# Side-chain changes in a minibinder against a DUF4625 domain-containing protein

The target was a DUF4625 domain-containing protein from the Bacteroidota/Chlorobiota group: MYSCEKDDSSVIDPILHFPIIDSAFISPTVFDTNRIDLSINARVSSVDPISSVKAKIIDPLGSQVTEVDLVLNGDLYTFNAAITPGCVLVGNYNVEFLAVTNSGLNSNTVTNTFQVINSNSIKPVVSIVYAPDSLLRPTGSELVPAFLQVQVNDPDGICDIEWARFNAVNPNGIPNPSNPFTMYDNGNPLPPFSDTVANDGKYSLTIYIGSSATLGDFSFKFFAKDRSDLTSDTLLKLINVHE

The starting design was a 68-residue minibinder: MTKEEREEFRKALQELLGLVIGDGDPPSALTLDDDEEIEEFYEKFKKVKTPKEYSKIVAELVEKVKKK

Predicted complex (target, then binder):
Amino acid sequence: MYSCEKDDSSVIDPILHFPIIDSAFISPTVFDTNRIDLSINARVSSVDPISSVKAKIIDPLGSQVTEVDLVLNGDLYTFNAAITPGCVLVGNYNVEFLAVTNSGLNSNTVTNTFQVINSNSIKPVVSIVYAPDSLLRPTGSELVPAFLQVQVNDPDGICDIEWARFNAVNPNGIPNPSNPFTMYDNGNPLPPFSDTVANDGKYSLTIYIGSSATLGDFSFKFFAKDRSDLTSDTLLKLINVHE
Amino acid sequence: MTKEEREEFRKALQELLGLVIGDGDPPSALTLDDDEEIEEFYEKFKKVKTPKEYSKIVAELVEKVKKK
């Protein structure tokens, strides 16, 4: 490192000219689901030329949804567009702003928030993909597997489904002690999960009928809940256990 | 298996026994109180390749816990 020069030759300037985000704002601050139409604005002061102004959008679970570039328009850096998250989550989103100069100097960090709500949430709908109509009751210690699969549809998307379950009631009207049974959309093809494709909205479970099962119509009552806390109507399937 | 792993697997066995539909309470995995028996079933389930093999091991588990 050597001394500064006084002529018009370039000299290392020991004063760093950091950019400053003077203000930032988002409009509107509350959005309804499926599509987020954002106006993101920042005022940035800098002696040095600006290389980028970015806004990082973080979902309610802390995962980065996207990062957008703000473009200078008049005296504001702006971004106006629809942002469609990969999975639409209800809740508070964080937006982190950063400006960087051509020389690589970072600004102060500014954080804003916006909220996604679902004012028109529609409860999920459950339908049968597969269930047997009847099963032959085994003898002795043998078990008869029964594969059950339902489709859970939600107009707000598959990511909006929290769980799918069923209650079983025997032919005498006695609820099964293991109720409710959890069904799986986890992509594990082995029993009891029996699910070949994860996150496709098809929920599966294999159960087993033993020799002590009451003969007659078992009632299998399927239902699902979304992350907006809405529960589907109950779907009834009768399965006849016979000898 | 560690003690923690055996405890977790015993809970999984209890959940599995609940998938067997009968007239009363499901058999209790607590009747498998021998660590060697628990680990034996763990190895059997680990080797499963087909649903038919799985069903046989489940039936064996039910039979074992009923005899206690």

All structures and binding effects described here were predicted by computation, and none was measured.

The site combined target strands, including L205 to I209, with loops bearing L143, F181 and P191 to F193. The binder met it with helix 1, the following loop and helix 3, pairing the backbone of L19 and I21 with target Y208. Below, residues numbered up to 68 belong to the binder, and higher numbers to the target.

## 1. Y54F and A59L

In helix 3, Y54 rested against P191, P192 and Y208, and A59 against L143. With Y54F and A59L, the variant underperformed the starting design in silico. It had no reliable pose, so the lost hydroxyl and the added bulk could not be told apart as causes.

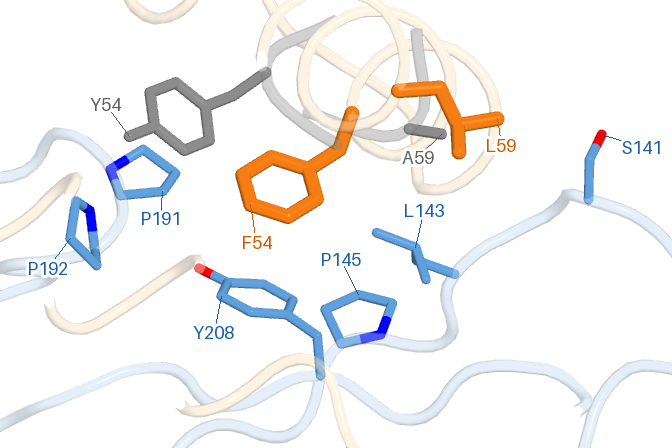
Y54F and A59L near target L143, P191, P192 and Y208, with old side chains gray, new ones orange and target residues blue. Dashes in these pictures mark polar contacts in a single prediction; the discussion ignores those that don't recur across predictions.

## 2. S55G

S55G removed a helix 3 side chain that grazed P145 and Y208. This variant also underperformed, and its placement was uncertain. Glycine can loosen a helix, but no contacts were available to explain the result.

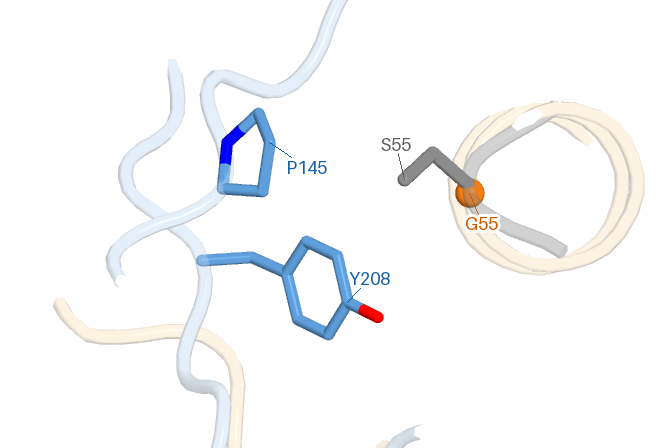
S55G beside target P145 and Y208.

## 3. V58L

V58L lengthened a helix 3 residue lying against L143. The starting design outperformed it in silico. No dependable pose emerged; leucine may have fitted poorly where the shorter valine sat.

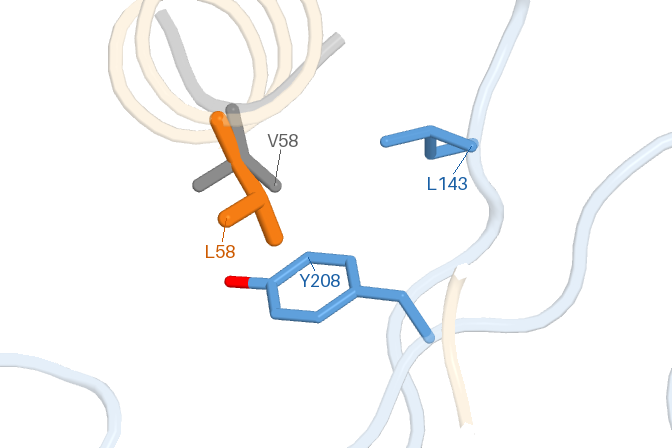
V58L beside target L143 and Y208.

## 4. G18T, G22W and A59V

G18 made a backbone hydrogen bond to S178, loop residue G22 brushed N176, S212 and A213, and A59 touched L143. Together, G18T, G22W and A59V underperformed, again without a credible pose. All three added bulk, so crowding was one possible cause.

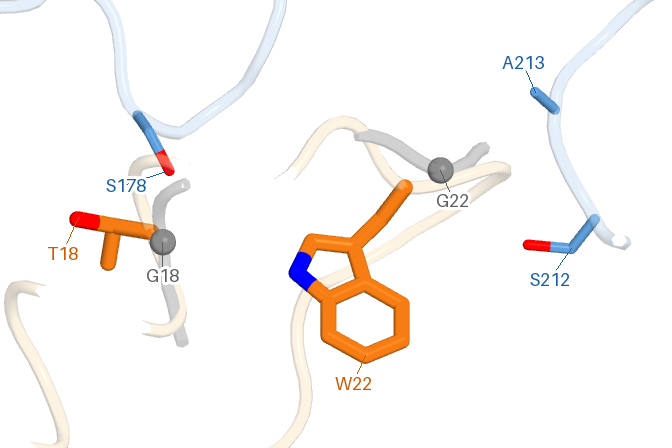
G22W and G18T, laid onto the earlier design's pose, near target S178, S212 and A213.

## 5. Q14R, L19T and Y54T

Q14R altered a helix 1 position without a lasting target contact. L19T replaced a leucine touching F181, P192 and L205, and Y54T removed the ring beside P191, P192 and Y208. The variant far outperformed the start in silico and became the best design so far.

T19 kept the backbone pairing and lay against P192, L205 and I207, while T54 retained only P191. A12 now reached F193, and E15 met P192 and hydrogen-bonded to Y184, although I21 lost F218 and D23 its bond to T214. The smaller side chains may have let helix 1 settle against the target, but no change was tested alone.

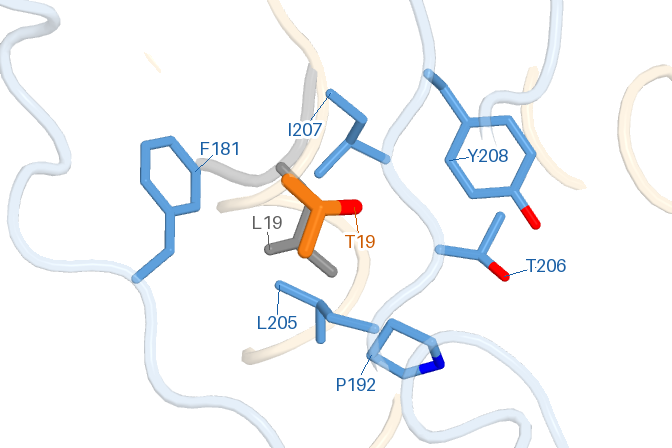
L19T among target F181, P192, L205, I207 and Y208.

## 6. T19N and I21A

T19N altered the threonine paired with Y208. I21A shortened a loop residue that contacted F181 and I209 and made backbone bonds to Y208 and G210. The variant underperformed the best design so far by a wide margin. The pose shifted, N19 touched F181 and I207, and A21 merely grazed S212. Both lost their backbone pairing, which probably anchored the binder.

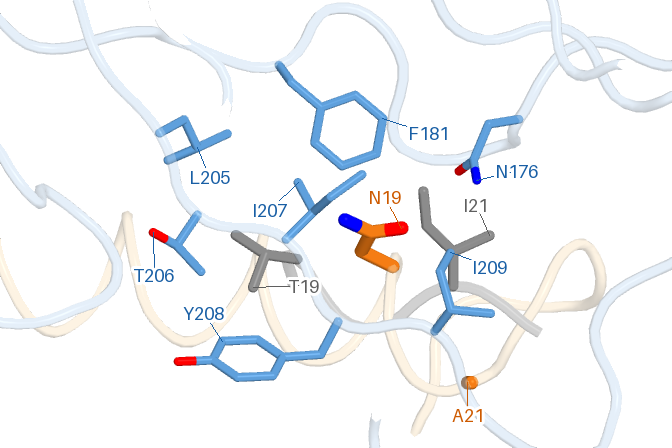
T19N and I21A near target F181, I207, Y208 and I209.

## 7. D23G

Loop residue D23 now only skimmed S212. D23G outperformed the best design so far in silico and was carried forward. G23 made just a glancing contact with G210, so the gain may have come from a freer backbone or from removing a charge that lacked a partner.

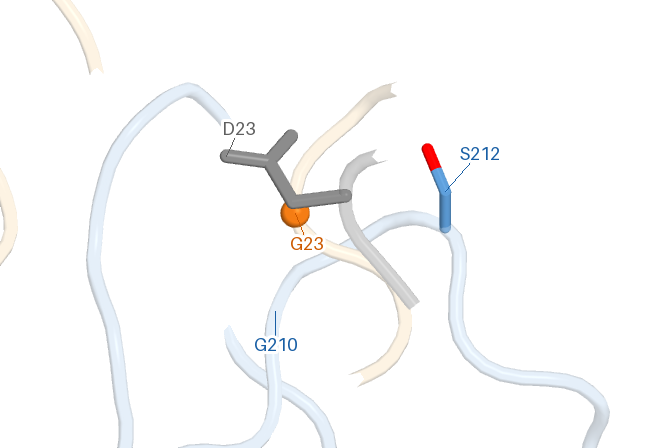
D23G beside target G210 and S212.

## 8. I21H and G24L

I21H replaced the isoleucine resting on I209 and bonded to Y208 and G210, while G24L enlarged a loop residue barely reaching S212. The pair heavily underperformed. H21 touched A213 and F218 and kept the G210 bond but lost Y208, and L24 found no steady partner. A polar ring probably suited this hydrophobic patch poorly, though losing the glycine may also have mattered.

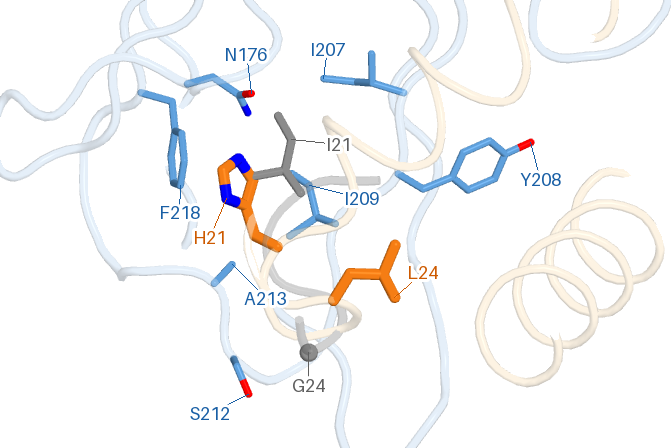
I21H and G24L near target Y208, I209, S212, A213 and F218.

## 9. A12V, L16E and G23D

In helix 1, A12 touched F193, and L16 lay against P191, P192 and Y208; G23 grazed G210. Combining A12V, L16E and G23D gave a variant that greatly underperformed in silico. In a shifted pose, V12 kept F193, E16 took over the Y184 hydrogen bond from E15, and D23 bonded to N170 and T214. These bonds evidently did not compensate, perhaps because a charge at position 16 disfavored the original seating on the prolines.

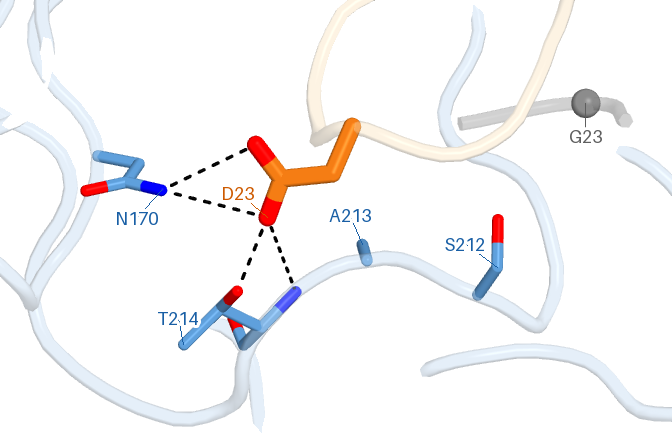
G23D near target N170, S212, A213 and T214, with the old binder laid onto the new pose.

## 10. I21A and E63S

I21A removed the side chain against I209, and E63S shortened a helix 3 residue touching S141. The best design so far outperformed this variant by a large margin. The binder moved, A21 lost its backbone bonds, and S63 had no stable contact. The resemblance to variant 6 implicated I21A, although it was never made alone.

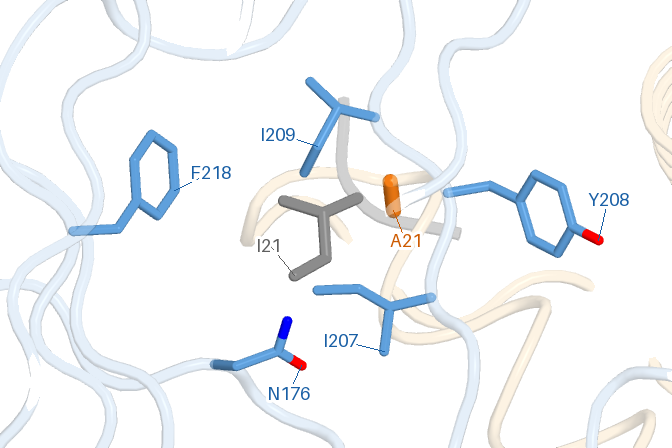
I21A near target I207, Y208, I209 and F218.

## 11. A12Y and L30K

A12Y enlarged the residue against F193, and L30K changed a loop position with no regular target contact. This variant outperformed the best design so far in silico and replaced it. Y12 lay against P191 and F193 and hydrogen-bonded to the P191 backbone, while K30 still had no partner. I21 gained F220, and L16 lost P191 and Y208. Either the ring's added coverage or a more polar position 30 could have helped.

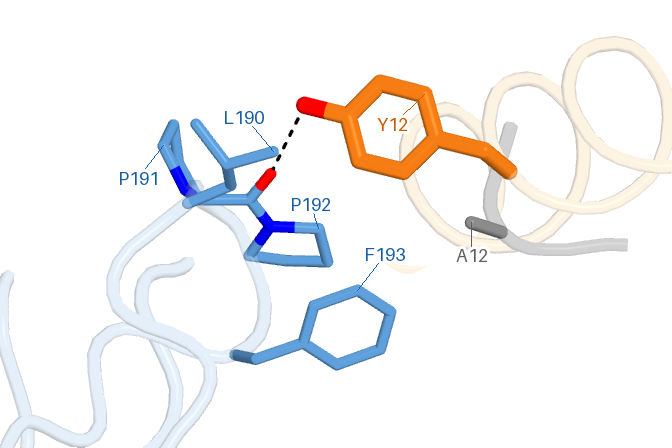
A12Y beside target L190, P191, P192 and F193.

## 12. V20K

V20K placed a charge in the loop where valine met L143. Alone, it caused the design to underperform severely. K20 still touched L143, but the backbone bonds from I21 to G210 and from G22 to S211 and S212 disappeared. A compact, β-branched residue here probably helped hold the loop in register.

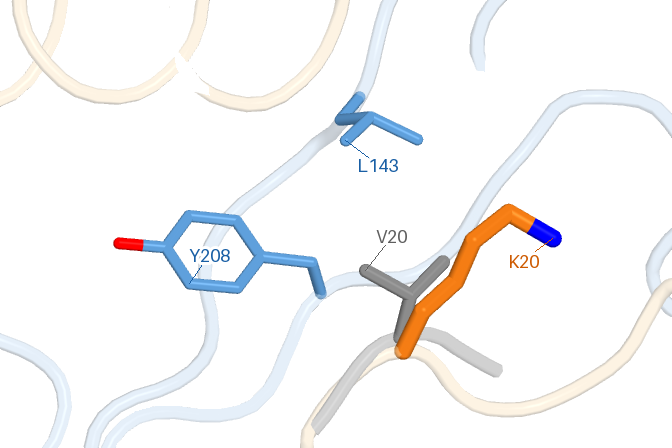
V20K beside target L143 and Y208.

## 13. F41Y and S55G

F41, in helix 2, had no consistent target contact, and S55 lightly touched L143, P145 and Y208. With F41Y and S55G, performance in silico was about level, and neither was kept. Y41 gained no contact, and G55 still grazed L143 and Y208. Given variant 2, the cost of this glycine apparently depended on the surrounding design.

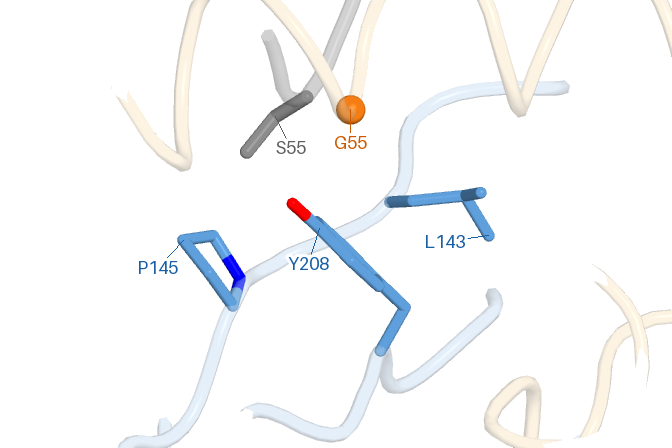
S55G near target L143, P145 and Y208.

## 14. E15A, G18L and S55G

E15A removed the carboxylate bonded to Y184, G18L enlarged a residue brushing S178 and F181, and S55G again trimmed the serine near Y208. The combination underperformed. A15 only skimmed P192 and F193, and L18 and G55 added no firm contact. Since S55G had just been tolerated, the lost hydrogen bond or the leucine was the likelier cause.

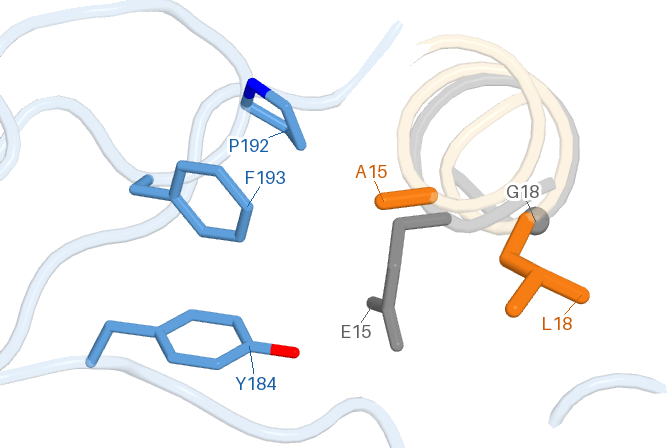
E15A and G18L, with target Y184, P192 and F193.

## 15. Y12F, I21K and G22L

Y12F removed the hydroxyl from the tyrosine bonded to P191. I21K put a charge at the position contacting F181, I209, F218 and F220, and G22L replaced the glycine bonded to S211 and S212. In silico, the variant underperformed badly.

F12 stayed against P191 and F193 without the hydrogen bond. K21 turned to N176 and S178, while L22 took its place against F181, I209 and F220. The patch apparently favored a hydrophobic occupant, but this rearrangement sacrificed the loop's backbone bonds to Y208 and G210 through S212.

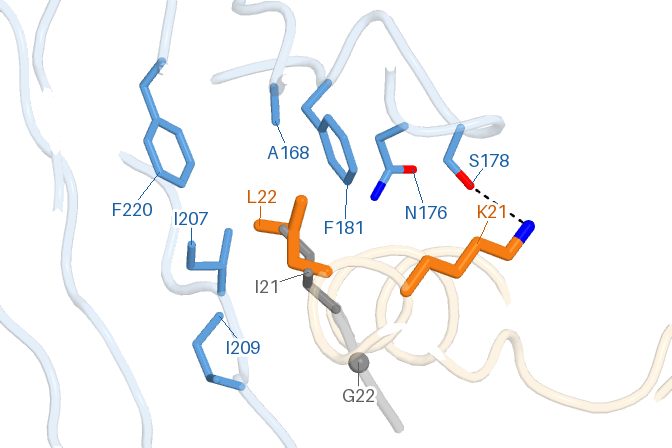
I21K and G22L among target N176, S178, F181, I209 and F220.

## 16. Y12N

Y12N exchanged the ring against P191 and F193 for a small amide. The variant neither outperformed nor underperformed appreciably, and Y12 was retained. N12 touched only F193, while E15 and L16 regained contact with the prolines. The ring and its hydrogen bond therefore seemed dispensable, which cautioned against crediting A12Y alone for variant 11.

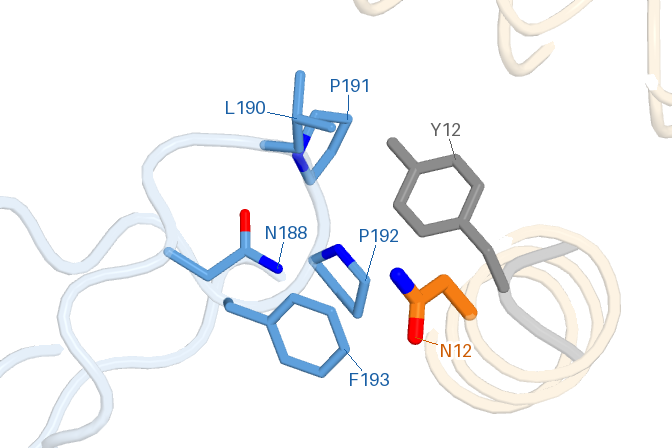
Y12N beside target P191, P192 and F193.

## 17. L16V

L16V shortened the leucine resting on P192. It roughly matched the best design so far in silico and was not adopted. V16 kept that contact and Y12 extended to L190 and P192, suggesting that a smaller hydrophobic residue sufficed.

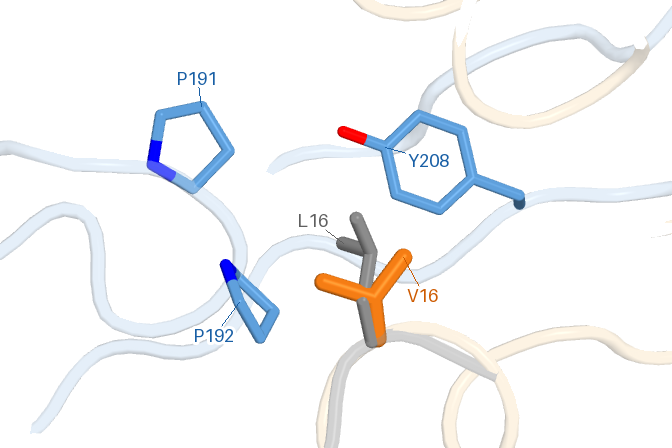
L16V near target P191, P192 and Y208.

## What the predictions favor

Variant 11 was the best overall, carrying A12Y, Q14R, L19T, D23G, L30K and Y54T. It far outperformed the start in silico, with a confidently predicted interface.

Its sequence was: MTKEEREEFRKYLRELLGTVIGGGDPPSAKTLDDDEEIEEFYEKFKKVKTPKETSKIVAELVEKVKKK

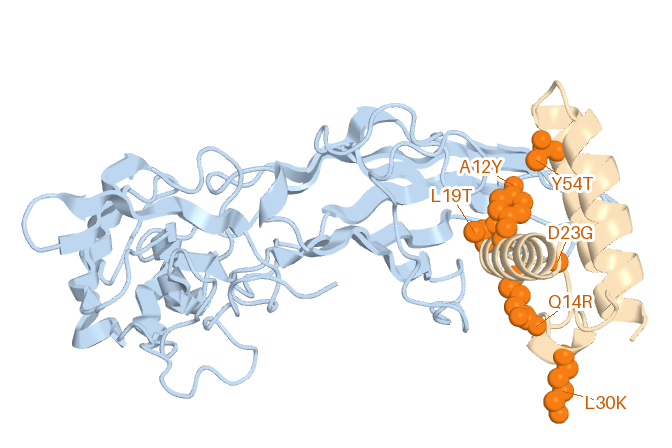
The final complex, with the target pale blue, the binder pale orange and side chains that differ from the start as orange spheres.

The predictions favored a binder whose residues 19 to 22 made backbone bonds along target Y208 to S212. That segment worked best with threonine at 19, compact valine at 20 against L143, isoleucine at 21 in the patch formed by F181, I209, F218 and F220, and glycine at 22. Glycine was also preferred to aspartate at 23.

In helix 1, the favored designs had glutamate at 15 for Y184 and leucine or valine at 16 for P192, while position 12 accepted tyrosine or asparagine against F193. In helix 3, they had modest side chains: threonine at 54 against P191, and V58 and A59 against L143.

The predictions argued against lysine at 20 and against a small, polar or charged residue at 21. More tentatively, they disfavored a charge at 16 and added bulk at 18, 22, 58 or 59. New contacts did not make up for losing the loop's backbone bonds.